# Nanobody variants against 5-hydroxyisourate hydrolase

Target, 5-hydroxyisourate hydrolase from Actinomycetota: MSKLSTHILNTSNGLPAAGVKVTYRANGVIVASALTNSDGRVENLLNGAALTTGKHTLTFEVSGYFAAQEQESFFSDINVDFLVNDLNRNYHVPLLLSPFSFTTYRGS

Starting nanobody binder: QLQLVESGGGLVQAGGSMRLSCAASGTIDNHFLGWHRQAPGKQRELVAKIVLGTIDYDDSVKGRFTISRDNTKNTVYLQMNSLKVEDTAVYYCAAVDLSDLSGRYWGQGTQVTVSS

Predicted complex (target, then binder):
């Protein structure tokens, strides 16, 4: 069973970013929405759905997270579009997050 | 599993210098690398980091501390100059595997005491 996961590291303090709302869309349709856990992770955003080909989007609602930290941030939501061509693998999309920059990539 | 061991701590007079080392049991090429410290009664705080070729520091240590690494020795360093009494803390080395961010590793810490 394929998985779609994410993990957020706050690079300004070196700790996982817990409590960030992440919404997953497959071809524009909302599949799941979840908060990152105490390890900064959502283990599976497929939520029982089969993985499909096409355009996939993760939306990270980071403004509330930084507001709770009493930190100014440049970002409100961070949207990451990616393609799925292989249905027989897991997908991991990590986010390295700071108040004024981010980096994302296909993880392992 | 990556193991981290700090060394180099001890007693130093204010204004002095000290170099901490963090020996890793494996490669640290693709990791977030950080030095944290925890003063008595305070939370652990990140003071220096290396991530994706970028080095940065907490404002309280900027200009006085330098983080570096030697990948051939799998070792991270913290050079601390112009030490102040408020730098007194247990210093921890941290590494986070960037491949999936699940490999978060801490050393056991080394005490740094700065006397006036």
């Amino acid at each position: 069973m394929s998985k779609l996961s994410t993990h957020i590291l706050n690079t300004s303090n070196g700790l996982p970013a817990a409590g960030v709302k992440v919404t997953y869309r497959a071809n524009g349709v909302i599949v799941a929405s979840a908060l990152t856990n105490s390890d900064g992770r959502v283990e599976n955003l497929l939520n029982g759905a089969a993985l499909t080909t096409g355009k996939h989007t993760l939306t990270f609602e980071v403004s509330g997270y930084f507001a709770a930290q009493e930190q100014e941030s440049f970002f409100s939501d961070i949207n990451v579009d990616f393609l799925v061509n292989d249905l027989n693998r897991n997908y991991h999309v990590p986010l390295l997050l700071s108040p004024f920059s981010f980096t994302t990539y296909r993880g392992s | 599993q990556l193991q981290l061991v700090e060394s180099g701590g001890g007693l130093v007079q204010a204004g002095g210098s000290m170099r901490l080392s963090c020996a890793a049991s494996g490669t640290i090429d693709n990791h977030f690398l950080g030095w944290h410290r925890q003063a008595p009664g305070k939370q652990r705080e990140l003071v220096a980091k290396i991530v994706l070729g970028t080095i940065d520091y907490d404002d309280s240590v900027k200009g006085r501390f330098t983080i570096s690494r030697d990948n051939t020795k799998n070792t991270v360093y913290l050079q601390m100059n112009s030490l102040k009494v408020e730098d007194t803390a247990v210093y921890y080395c941290a590494a986070v595997d960037l491949s999936d961010l699940s490999g978060r590793y801490w050393g056991q810490g080394t005490q740094v005491t700065v006397s006036s």

The site combines the target's nonpolar L9, P94 and L96 with polar residues such as H7, T11, D39 and R41. The binder meets it through its recognition loops, CDR1 to CDR3, and framework residue L46. Numbering is sequential along each chain and follows no antibody scheme.

All structures and effects come from computation, not from experiment. Each variant is built on and compared with the current lead, initially the starting nanobody.

## L101H

Q: What does L101H do in CDR3?

A: The modelled interaction gets much weaker. Binder L101 rests against target H7, L9, P94 and L96, and its backbone hydrogen-bonds to H7. Histidine yields no reliable pose, perhaps because its polar ring suits this largely nonpolar patch poorly.

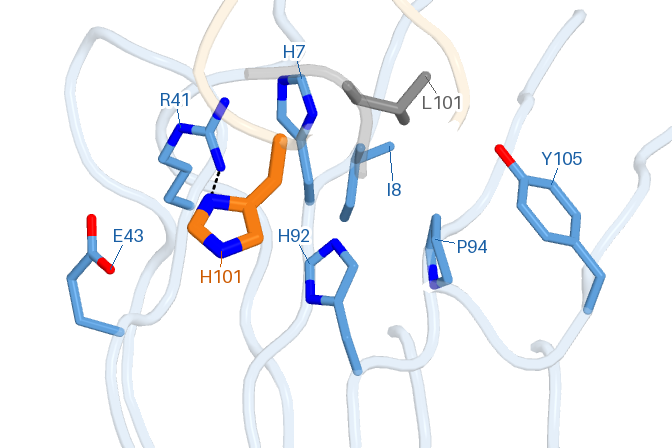
L101H near target H7, R41 and P94, with the old side chain gray, the new one orange and target residues blue. The close-ups each come from a single predicted structure, whose polar contacts are dashed; only those that persist from model to model count as bonds in the text.

## V51I + S99D + L101I

Q: How does V51I + S99D + L101I fare?

A: Predicted strength is about the same, so the current lead stays. In CDR2, I51 settles against target T11 and L96, where valine only grazed L96. In CDR3, D99 loses serine's backbone hydrogen bond to target S108, and I101 contacts only target H7 and R41. Binder D100 also loses its backbone hydrogen bonds. Gains and losses may cancel.

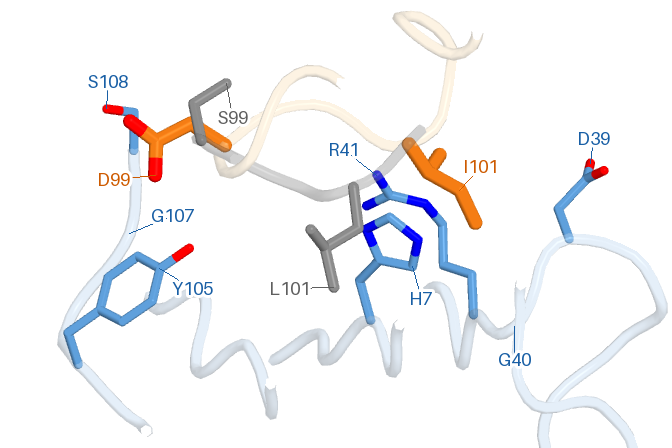
L101I and S99D near target H7, R41 and S108, with the old binder overlaid on the new pose.

## L52S + S99H + L101E

Q: What follows from L52S + S99H + L101E?

A: The modelled interaction weakens sharply, with no dependable pose. CDR2's L52 lay against target L96 and T103, and serine offers less nonpolar surface. Glutamate brings a charge to the patch binder L101 covered. Either could hurt, as could S99H.

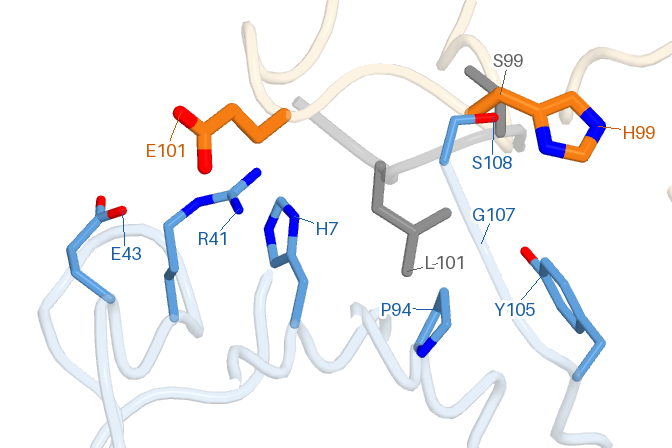
L101E and S99H overlaid on the earlier pose, near target H7, P94 and S108.

## F32Q + K49S + R104K

Q: What is the effect of F32Q + K49S + R104K, one change in each CDR?

A: A much weaker modelled interaction results. In the current lead, F32 covers target L9, T11 and G14, K49 hydrogen-bonds to the backbone of target T11, and R104 forms a salt bridge with target D39. The variant cannot be placed reliably, and no single change can be blamed.

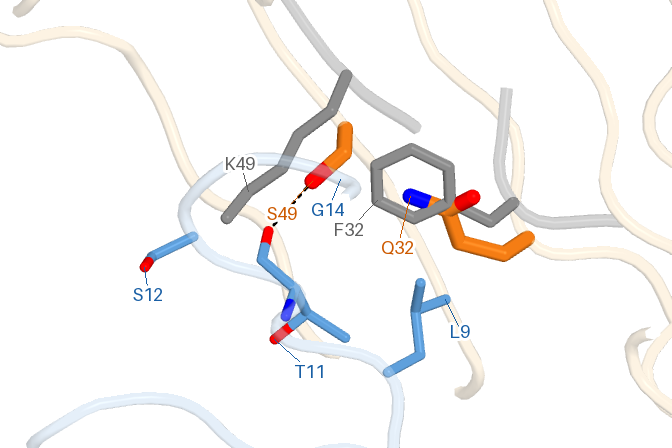
F32Q and K49S beside target L9, T11, S12 and G14.

## K49T

Q: What does K49T do on its own?

A: It makes the modelled interaction far weaker and leaves the pose uncertain. Lysine lies against target T11 as well as bonding to its backbone. Threonine can form hydrogen bonds too, but probably lacks the reach.

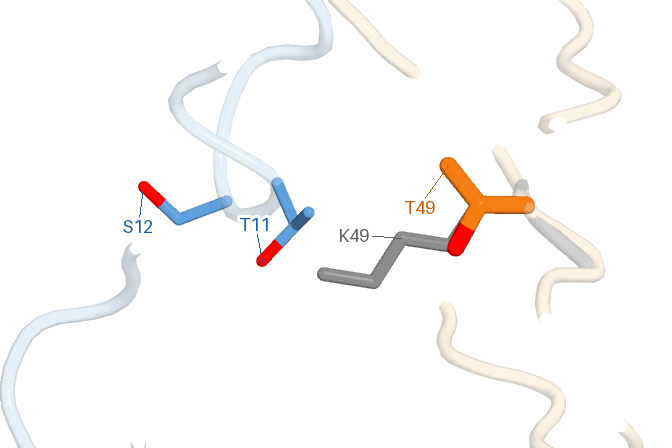
K49T overlaid on the earlier pose, beside target T11 and S12.

## F32N + V96M + R104L

Q: How does F32N + V96M + R104L compare?

A: The predicted interaction is far weaker, and no trustworthy pose emerges. Binder F32 and V96 both touched target L9, while R104 met target P16 and D39. Losing the aromatic ring, losing the salt bridge or crowding by methionine could each contribute.

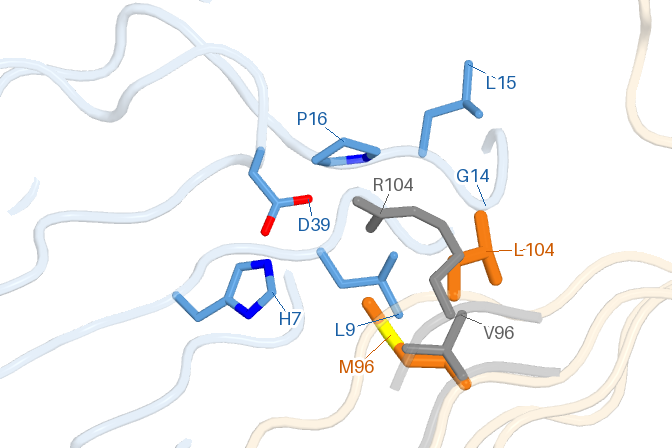
R104L and V96M overlaid on the earlier pose, near target L9, P16 and D39.

## K49I + L98Y + S99F

Q: What happens with K49I + L98Y + S99F?

A: Modelled strength falls steeply. Isoleucine cannot supply lysine's hydrogen bond to target T11. Binder L98 and S99 made backbone hydrogen bonds to target Y105 and S108, respectively, and bulky rings might disturb that stretch of CDR3. There is no reliable pose to confirm this.

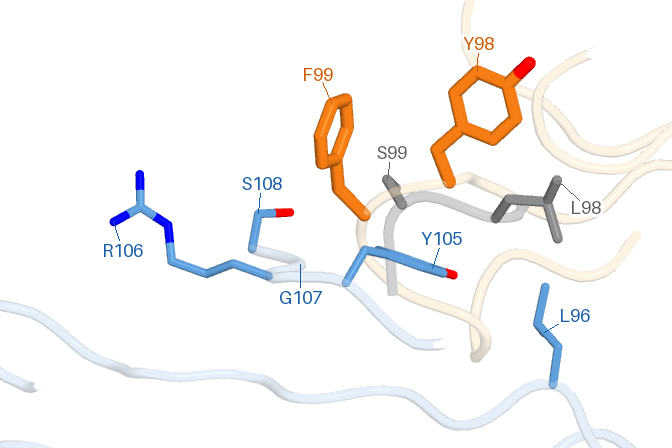
S99F and L98Y near target L96, Y105 and S108.

## F32R + S99R + L101I

Q: What comes of F32R + S99R + L101I?

A: The modelled interaction becomes much weaker, with the binder's placement unresolved. L101I was tolerated in an earlier combination, so suspicion falls on the arginines. F32R in particular would put a charge beside the target's nonpolar L9.

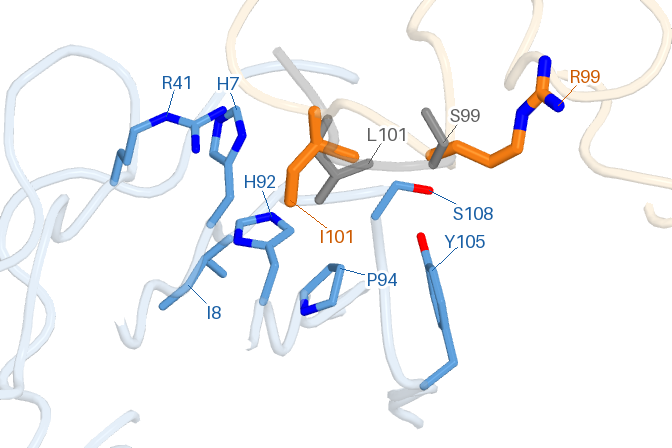
L101I and S99R overlaid on the earlier pose, near target H7, R41 and S108.

## G103K

Q: What does G103K do in CDR3?

A: The modelled interaction gets stronger, and this variant becomes the current lead. Neither glycine nor lysine touches the target consistently, and binder D100 loses its backbone hydrogen bonds to target H7, R41 and H92. The contacts do not explain the gain, though replacing a flexible glycine might restrain the loop.

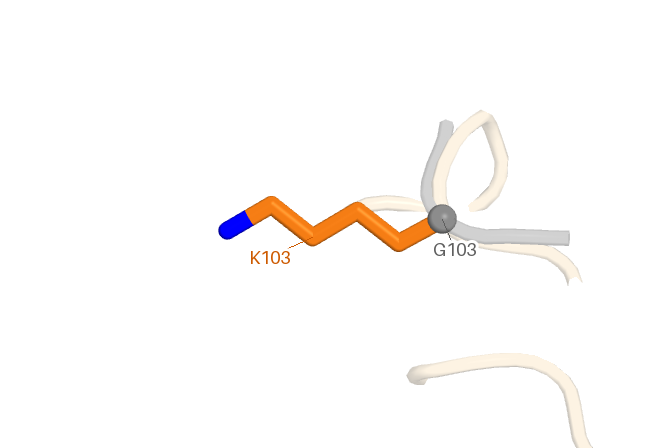
G103K, with no target residue close enough to draw.

## L101R

Q: With G103K carried forward, how does L101R fare?

A: It greatly weakens the modelled interaction. Binder L101 now sits against target H7, I8 and L96, whereas arginine gives no credible pose. As with histidine, a polar side chain seems a poor substitute for leucine.

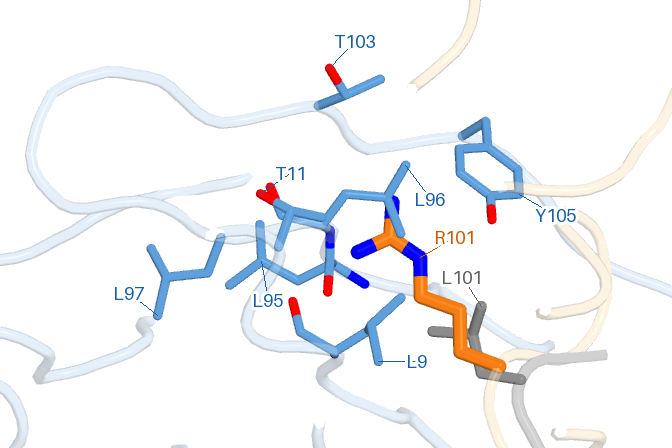
L101R overlaid on the earlier pose, near target L9, L96 and Y105.

## S102Y

Q: What is the effect of S102Y, also in CDR3?

A: The predicted interaction gets much weaker. Serine only brushes target H7, D39 and R41, yet tyrosine leaves the pose undetermined. A position with little contact may still lack room for a large ring.

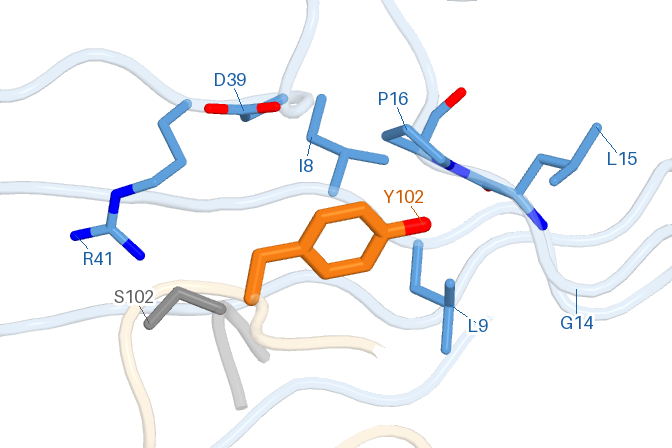
S102Y near target L9, D39 and R41.

## K49Y + L98V + L101Q

Q: How does K49Y + L98V + L101Q compare?

A: Computed strength drops a long way, without a dependable pose. The changes replace the lysine bonded to target T11 and both leucines resting on target L96. Polar glutamine fits the pattern at binder position 101, but its effect is not isolated.

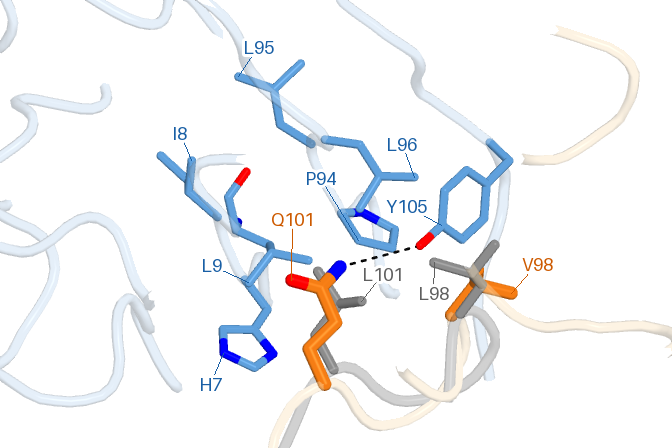
L101Q and L98V near target H7, L96 and Y105.

## K49F + S102R + R104K

Q: What follows from K49F + S102R + R104K?

A: The modelled interaction is weaker, and the pose shifts. Binder F49 loses the bond to target T11 and only skims target S101. Binder R102 forms a salt bridge with target D39 but sits near the like-charged target R41, which may offset the benefit. Binder K104 leaves target P16 and D39 for L9 and the backbone of G14.

Elsewhere, binder F32 moves from target L9 and G14 to L96, and framework H36 bonds to the backbone of target T11. New contacts alone do not ensure a better prediction.

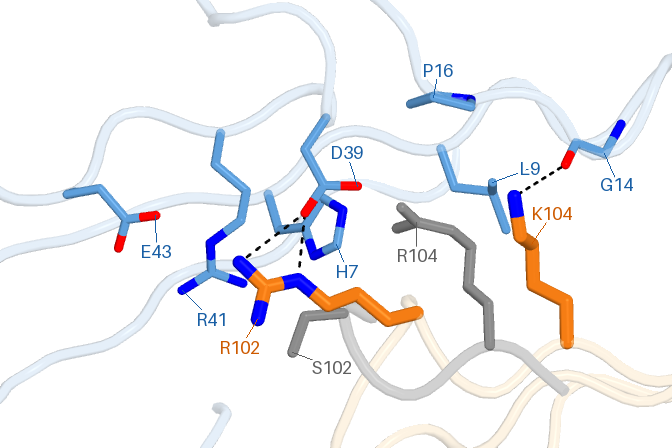
R104K and S102R near target L9, G14, D39 and R41.

## V51W

Q: What does V51W do in CDR2?

A: It strengthens the modelled interaction and joins G103K in the current lead. Valine hardly reached target L96, while tryptophan rests on target T11. Binder K49 gains a hydrogen bond to the backbone of target S12, although binder L52 leaves target T103. A closer fit to the target's T11–S12 loop may explain the gain.

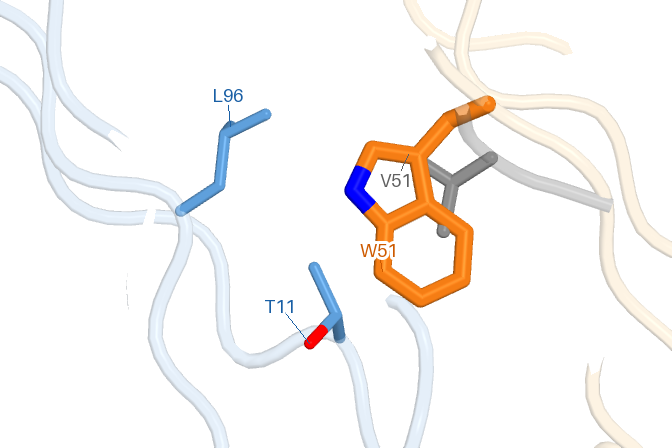
V51W beside target T11 and L96.

## I28L + W51V + R104W

Q: What happens with I28L + W51V + R104W?

A: The modelled interaction gets much stronger, making this the current lead. Binder W104 trades arginine's contacts with target P16 and D39 for a place over L9, T11 and G14. The pose shifts: binder F32 moves to target L96, framework H36 meets target T11 and S12, and framework L46 leaves target N13. The restored V51 touches target T103, while CDR1's residue 28 still makes no lasting contact.

A similar shift accompanied the variant containing K49F + S102R + R104K, so tryptophan's broad ring may suit this surface better than lysine does. No variant isolates its contribution.

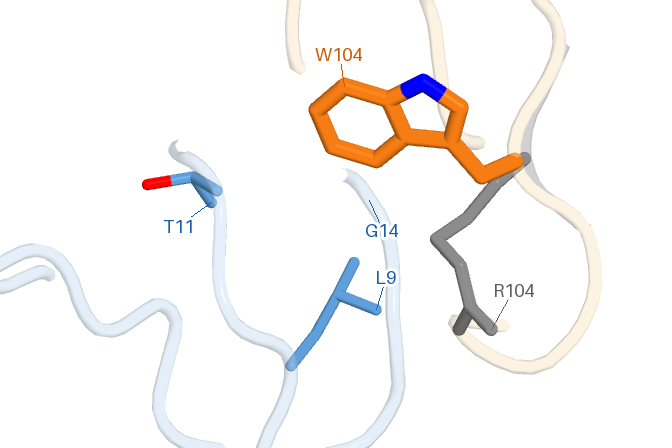
R104W near target L9, T11 and G14, with the old binder overlaid on the new pose.

## V51I

Q: How does V51I fare in this setting?

A: The modelled interaction becomes far weaker, with no reliable pose. Valine sits against target T103, and the larger isoleucine may crowd it. Isoleucine was tolerated in an earlier combination and tryptophan helped, so any size limit would be specific to the shifted pose.

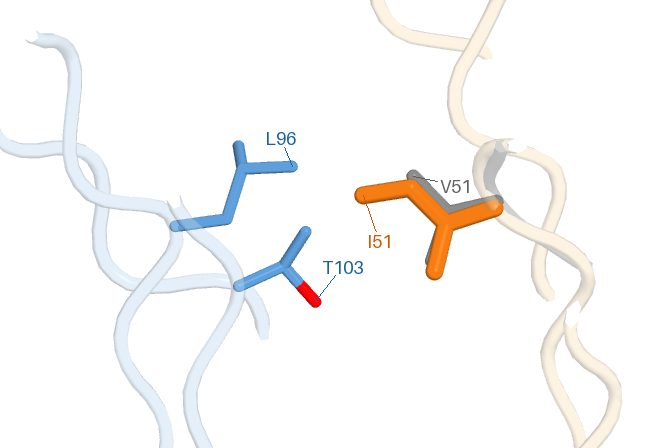
V51I overlaid on the earlier pose, beside target L96 and T103.

## What this target wants

The best design overall carries I28L + G103K + R104W: QLQLVESGGGLVQAGGSMRLSCAASGTLDNHFLGWHRQAPGKQRELVAKIVLGTIDYDDSVKGRFTISRDNTKNTVYLQMNSLKVEDTAVYYCAAVDLSDLSKWYWGQGTQVTVSS

Its predicted interaction is much stronger than the starting nanobody's, and its interface is modelled with confidence.

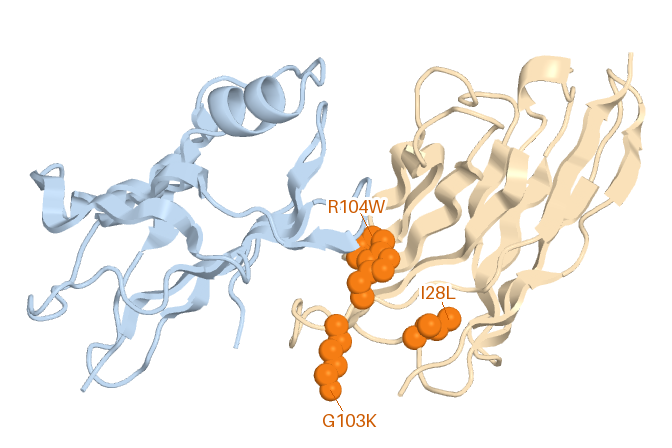
The whole final complex, with the target pale blue, the binder pale orange and the I28L, G103K and R104W side chains as orange spheres.

The predictions favor nonpolar cover for target L9 and L96, supplied by aromatic rings at binder positions 32 and 104, valine at 96 and leucine at 101. Binder L52 and L98 lie against target Y105, and the small V51 meets target T103. Hydrogen bonds run from binder H36 to the backbone of target T11, from binder K49 to target S101, and from the backbone of binder L98 to target Y105. Lysine is favored over glycine at binder position 103 despite making no steady contact, while a salt bridge to target D39 appears dispensable.

On the binder, the predictions argue against polar or charged residues at 101, replacing K49, tyrosine at 102, and isoleucine at 51 in the final pose. Polar replacements for F32 also look unfavorable, though they appear only alongside other changes.